Q: What is the target, and where does the binder sit?

A: The target is KaiA, a cyanobacterial circadian clock protein. A 94-residue minibinder lies against a mostly helical site that mixes hydrophobic and charged side chains. All structures and binding effects here are computed predictions, not experimental measurements.

Q: The target sequence is: MRTADRQALLQQLKLDYSHILINYFTPDAPSPEKIDKFINALFCANIPVPQIIEMHMELIDEFSVQLKLEGLSDDTLLDYRLTLIDILAHLCELYRRSVPK

The starting binder is: MRLLSFFEFDEEDEEEVDRFLLALAKALLKIFFENDLYLNRKRWRKFILKARAALKAAKEGGGDFSDEAVLRILRKAMYMLVQEEKEESEEEEE

Folding the sequences together gives this model.
Amino acid sequence: MRTADRQALLQQLKLDYSHILINYFTPDAPSPEKIDKFINALFCANIPVPQIIEMHMELIDEFSVQLKLEGLSDDTLLDYRLTLIDILAHLCELYRRSVPK
Amino acid sequence: MRLLSFFEFDEEDEEEVDRFLLALAKALLKIFFENDLYLNRKRWRKFILKARAALKAAKEGGGDFSDEAVLRILRKAMYMLVQEEKEESEEEEE
């Protein structure tokens, strides 16, 4: 993949993830299909888990700045960590099923 | 329990990321499969909601959230979901 194409993909993935984070525990929670599409995009693009976690941490910082806060509340940070756990668990399942044996 | 056996990490990557979150996700997934539960969004959503409630209640109790304490709470929430799913399955087998 070309560097410019990969950077565009990462920015789109980061945007998709931000919508999942913000809405996960609200009445506008993303549908299972939306979450599955995001996880499959990560898997198909071979995004390393450390990069997913970096994406998560970048969004936390950006949300704090956007909301003019010196940091997100502990409750909000916990909600986002639970959302990340959901994503990582299902991504781990995809990797497990994709291993040749 | 060997939490990292499901997923291989480069040692450098493990030091640069929140490896606790990943190890926790793998451990929770293992508990799910050891109890013959299929991974699906509804079951995982139930777990997440139970875990959230348990963690917020523990926080209101004034405890500190060490990684070990969070792990304990999340494992308990997972086992409670496993028990509920087993009871529902037994009812359907009639």

Should the binder replacements F7Y and I48R go into affinity maturation?

A: No; they seem to undermine predicted binding severely. Binder Phe7 has no steady contact, but Ile48 rests against target Tyr24, Phe25 and Leu82. The mutant has no reliable pose, plausibly because arginine brings charge into that hydrophobic patch.

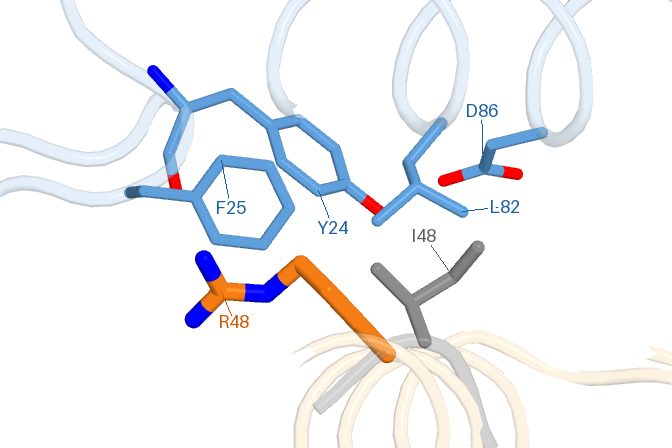
I48R overlaid on the earlier pose near target Tyr24, Phe25 and Leu82, with the old side chain gray, the new orange and target residues blue. The close-ups each come from a single predicted structure, whose polar contacts are dashed; some don't hold up in repeat predictions, and the text doesn't count them.

Q: What's the effect of R45A with R52I?

A: Negative, and strongly so in the prediction. Binder Arg45 hydrogen-bonds to the target's Tyr24 backbone, while Arg52 lies against target Phe25 and Leu82 and salt-bridges Asp79. Neither new side chain can make those polar links, and the mutant cannot be placed confidently.

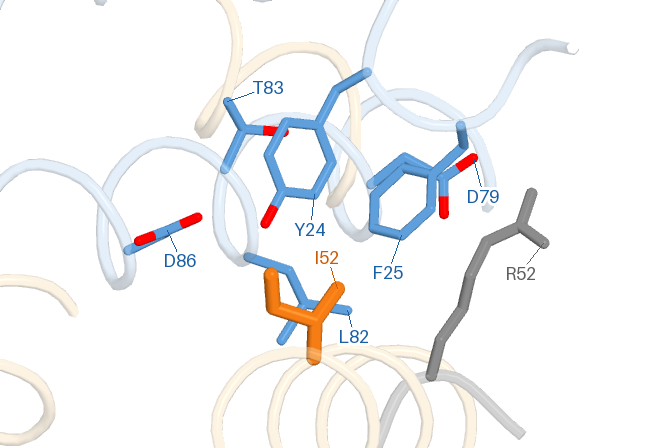
R52I overlaid on the earlier pose near target Phe25, Asp79 and Leu82.

Q: Does binding get worse or better with L22I and K26L?

A: Most likely neither, by the prediction, so both are left out. Binder Ile22 meets target Val49 and Ile53, where leucine only grazed the surface, and position 26 keeps touching target Cys92. The added contact brings no evident gain.

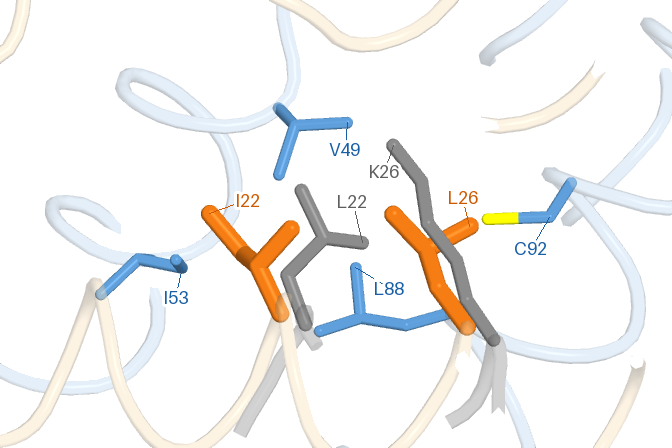
L22I and K26L beside target Val49, Ile53 and Cys92.

Q: Suppose R52H were present. Would this become a poorer binder?

A: Yes, a poorer one is predicted, with no dependable pose. Histidine is shorter and mostly neutral, so it probably cannot reproduce arginine's salt bridge to target Asp79.

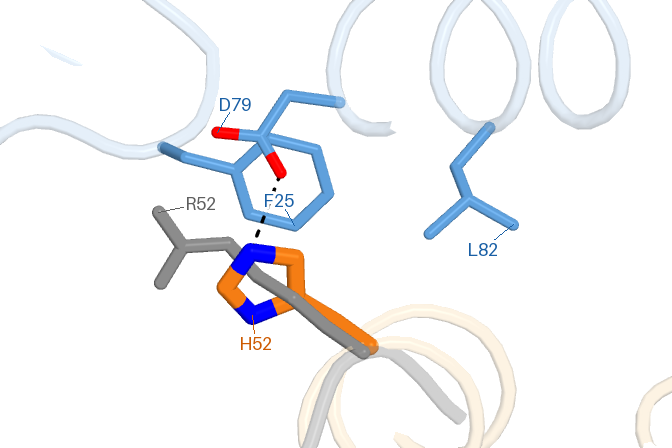
R52H beside target Phe25, Asp79 and Leu82.

Q: Would you expect L29Y with R52M to loosen the binder's hold?

A: Yes, the modelled hold loosens greatly. Binder Leu29 originally touches target Glu93, but the mutant's placement is uncertain. Methionine cannot salt-bridge target Asp79, a likely cost, though tyrosine's bulk may also matter.

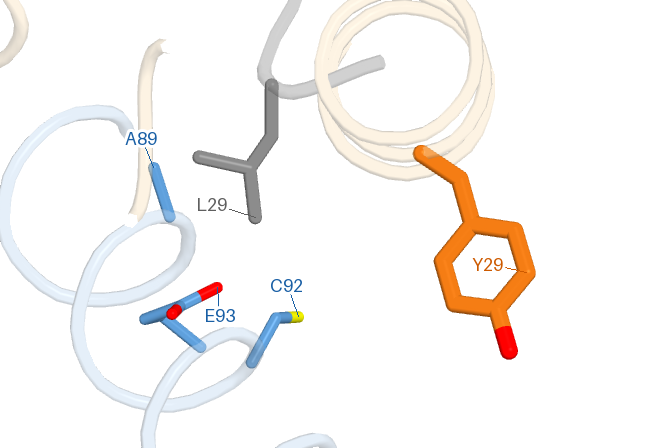
L29Y overlaid on the earlier pose near target Ala89, Cys92 and Glu93.

Q: Should R41A and L55M go into affinity maturation?

A: No; they seem to weaken predicted binding. Binder Arg41 pairs with target Asp36 and touches Pro32, Ile35 and His90, while binder Leu55 meets target Leu78 and Leu82. No trustworthy pose emerges. Alanine's lack of reach and charge may be responsible, but neither replacement is isolated.

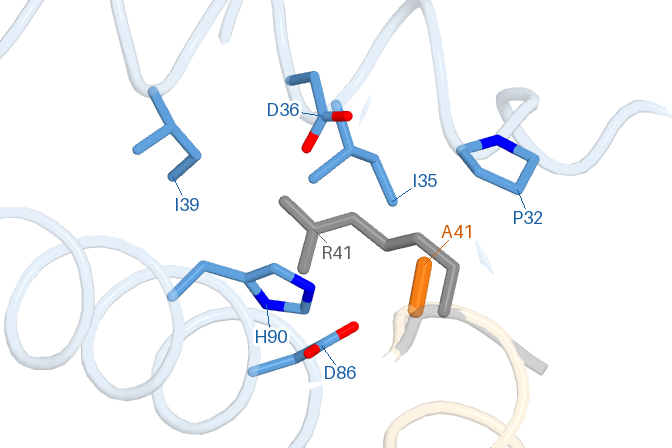
R41A beside target Pro32, Asp36 and His90.

Q: What's the effect of L28R with R41L?

A: Negative, with a large predicted loss and no settled pose. Leucine at binder position 41 cannot pair with target Asp36, and binder Arg28 may put charge near target Ile85, which Leu28 lightly brushes.

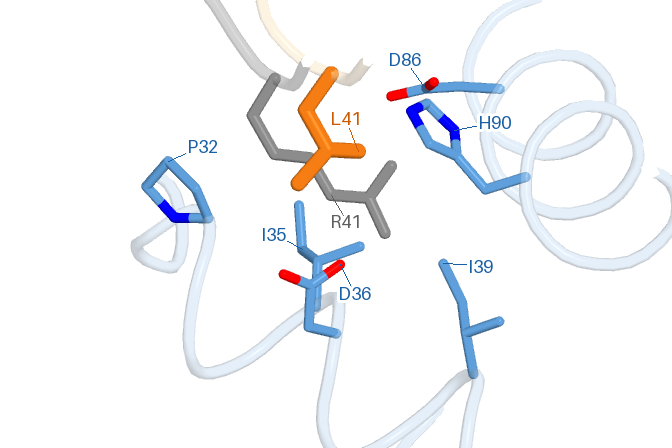
R41L beside target Pro32, Asp36 and His90.

Q: Does binding get worse or better with F33E and K56R?

A: Much better, the prediction says, and this mutant becomes the current lead. Binder Arg56 salt-bridges both target Asp75 and Asp79, where lysine bridged only Asp79; arginine's broad charged tip suits neighboring acids. Binder Glu33 grazes target Arg96, replacing a phenylalanine with no steady contact, and binder Phe20 gains target Arg81. Either replacement could contribute.

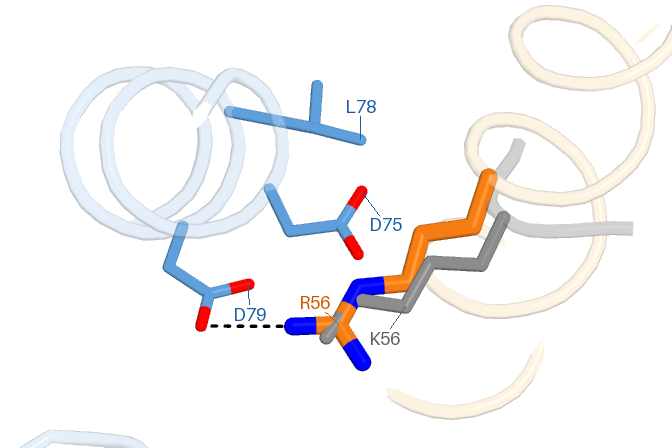
K56R beside target Asp75, Leu78 and Asp79.

Q: Suppose L39F and R45K were added. Would the current lead become a poorer binder?

A: Yes, a poorer one, as modelled. Binder Leu39, by now only skimming target Arg97, becomes a phenylalanine against Ala89, His90 and Glu93. However, binder Lys45 and Trp44 lack the lead's hydrogen bonds to target Tyr24, and binder Tyr38 leaves target Glu93. Those losses may outweigh the new packing.

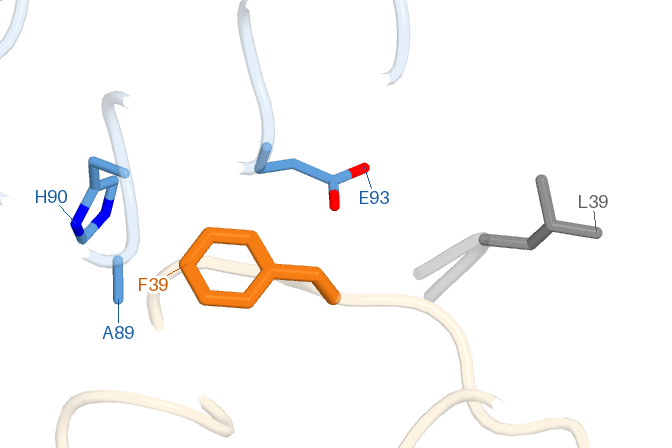
L39F near target Ala89, His90 and Glu93, with the old binder overlaid on the new pose.

Q: Would you expect R45K alone to loosen the hold?

A: No, the predicted hold is about unchanged, and arginine stays. Here lysine keeps the hydrogen bond to the target's Tyr24 backbone, suggesting that it alone does not explain the previous loss.

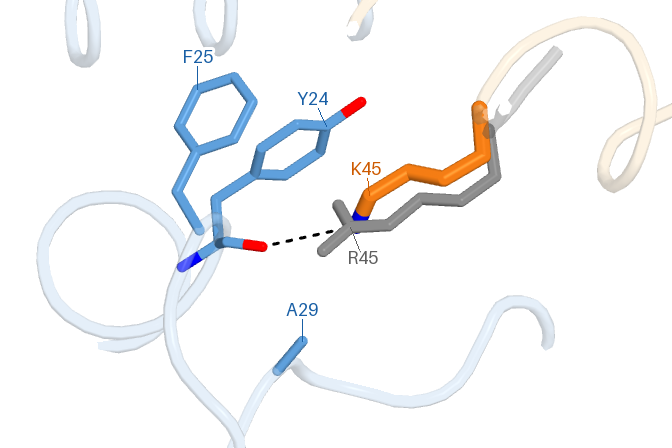
R45K beside target Tyr24, Phe25 and Ala29.

Q: Should R45V and L55V go into affinity maturation?

A: No; predicted binding falls sharply. Binder Val55 still touches target Leu78, but Val45 has no side-chain donor for target Tyr24. The pose shifts, binder Trp44 also loses its bond to Tyr24, and binder Lys59 leaves target Asp74. The shorter side chains may seat this helix less well.

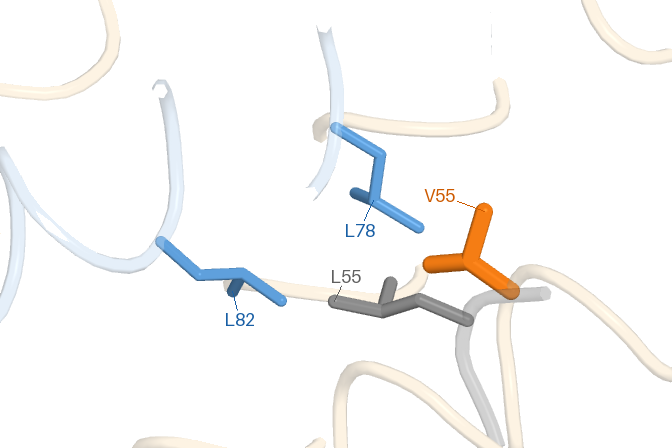
L55V beside target Leu78 and Leu82.

Q: What's the effect of E33W?

A: Negative, as computed. Tryptophan only brushes target Cys92 and Arg96. The binder shifts, and its Arg41 loses target Pro32 and a salt bridge to Asp86. An acid probably suits the neighborhood of Arg96 better than a bulky ring.

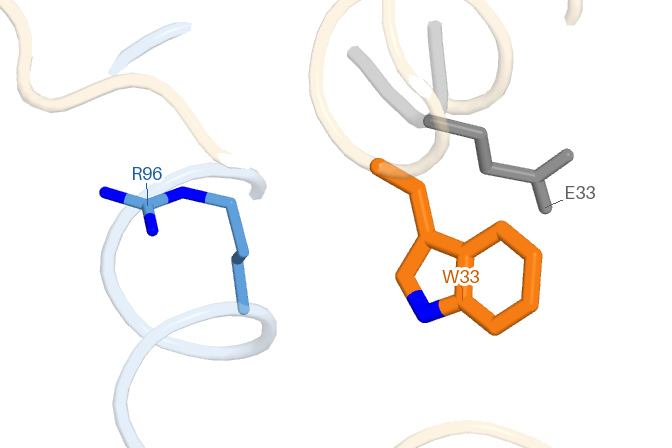
E33W near target Arg96, with the old binder overlaid on the new pose.

Q: Does binding get worse or better with L39F alone?

A: Better, by the prediction, making this the current lead. The larger ring settles against target Arg97, which leucine hardly reached, and binder Phe32 and Arg41 gain contacts with target His90. Alongside R45K the ring sat elsewhere, so its benefit seems to depend on context.

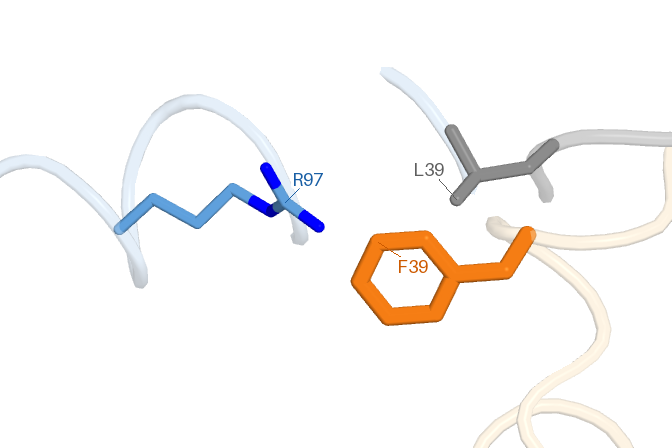
L39F beside target Arg97.

Q: Suppose D18K and F32W were present. Would the binder be poorer?

A: Yes, far poorer in the prediction. Binder Asp18 salt-bridges target Arg81, whereas lysine, sharing that arginine's charge, finds no steady partner. Binder Trp32 keeps target Ala89 and Glu93 but loses His90. Both changes may hurt.

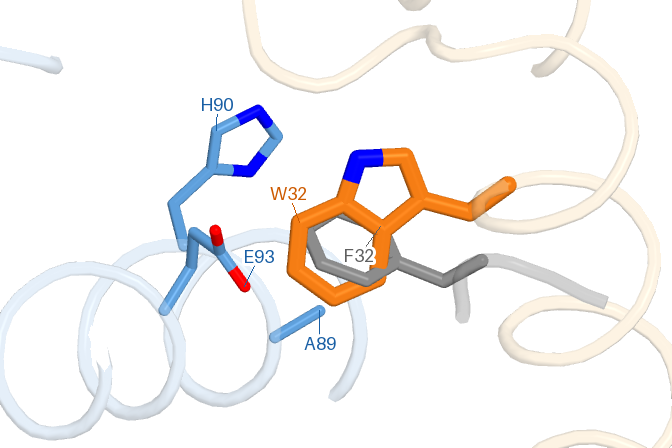
F32W beside target Ala89, His90 and Glu93.

Q: Would you expect L24P with R52K to loosen the hold?

A: Yes, the computed hold loosens greatly. Binder Lys52 preserves the bridge to target Asp79, so suspicion falls on proline, which disrupts helices. Binder position 24 loses target Arg81, and its helix neighbors Phe20 and Leu21 lose target Leu78 and Ile85, respectively.

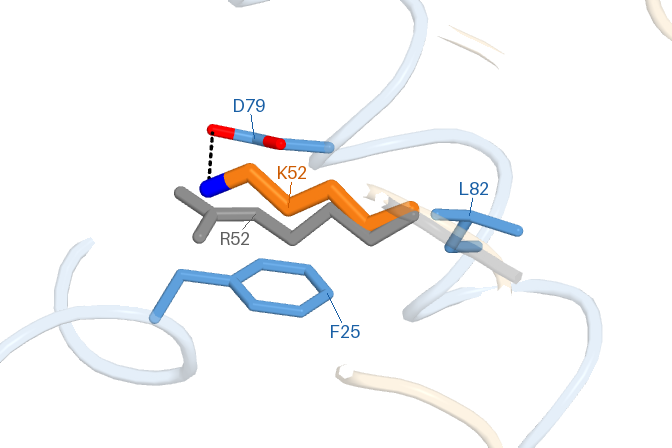
R52K beside target Phe25, Asp79 and Leu82.

Q: Should F39H and R56L go into affinity maturation?

A: Yes; they seem to boost predicted binding, and both enter the current lead. Binder His39 hydrogen-bonds to target Arg97 in place of simple packing. Binder Leu56 gives up both salt bridges, but still touches target Asp75 and gains Leu78. Binder Phe7 and Glu8 also gain target Cys92 and Pro50. These gains may together offset the lost bridges.

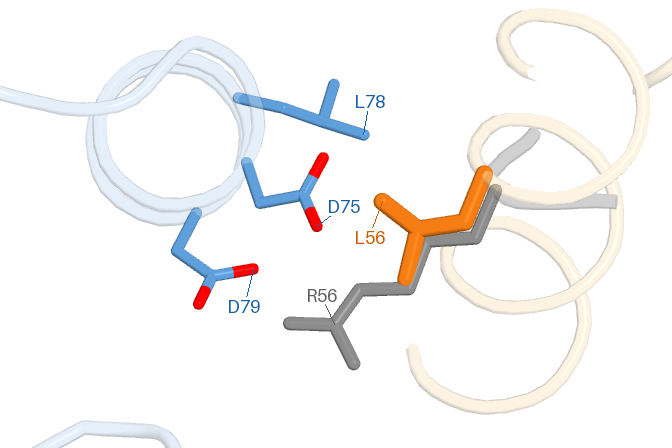
R56L beside target Asp75, Leu78 and Asp79.

Q: What's the effect of D18F?

A: Negative, by a wide predicted margin. Phenylalanine forfeits the salt bridge to target Arg81 and finds no steady contact, while binder Met1 and Leu3 lose contacts too. This lone replacement suggests that the acid matters.

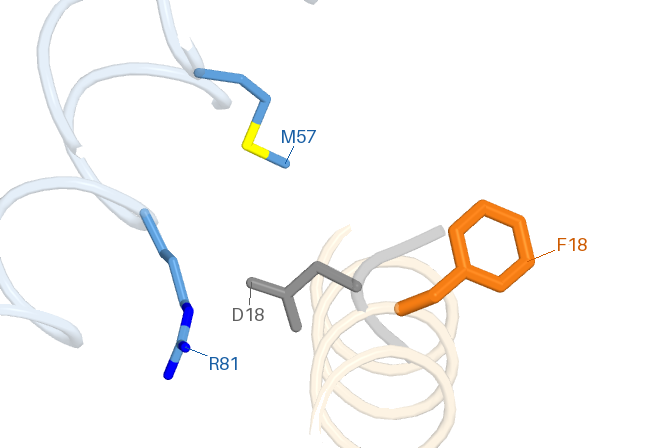
D18F beside target Met57 and Arg81.

Q: Which design comes out best?

A: The one carrying F33E, L39H and K56L relative to the start. It is predicted to bind far better, with a confidently modelled interface.

Its sequence is: MRLLSFFEFDEEDEEEVDRFLLALAKALLKIFEENDLYHNRKRWRKFILKARAALLAAKEGGGDFSDEAVLRILRKAMYMLVQEEKEESEEEEE

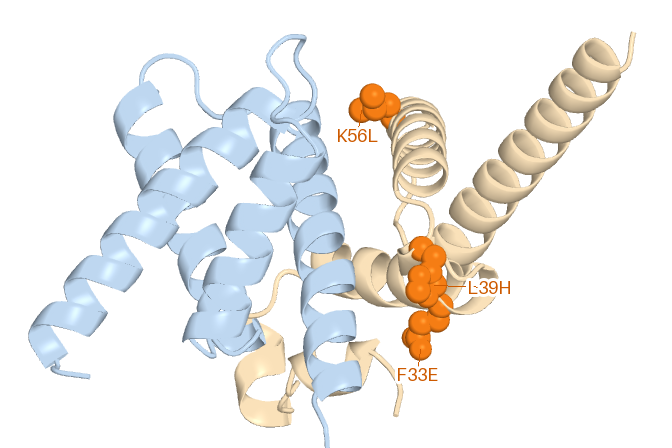
The final complex, with the target pale blue, the binder pale orange and side chains differing from the start as orange spheres.

Q: What does this target want from a binder?

A: The predictions favor hydrophobic packing framed by matched charges. Binder Leu21, Ala25 and Leu28 cover target Ile85; binder Ile48 and Leu49 meet target Phe25; and binder Leu55 meets target Leu78.

Around these, they favor an acid at binder position 18 for target Arg81, long basic side chains at 41 and 52 for target Asp36, Asp86 and Asp79, and arginine or lysine at 45 for the target's Tyr24 backbone. Phenylalanine or histidine at 39 can engage target Arg97. Histidine there, glutamate at 33, and arginine or leucine at 56 are favored, though each arrives in a paired replacement.

They disfavor stripping the polar links at 18, 41, 45 and 52, and placing tryptophan at 33. Less certainly, they argue against charge facing the hydrophobic patches and proline within a contacting helix.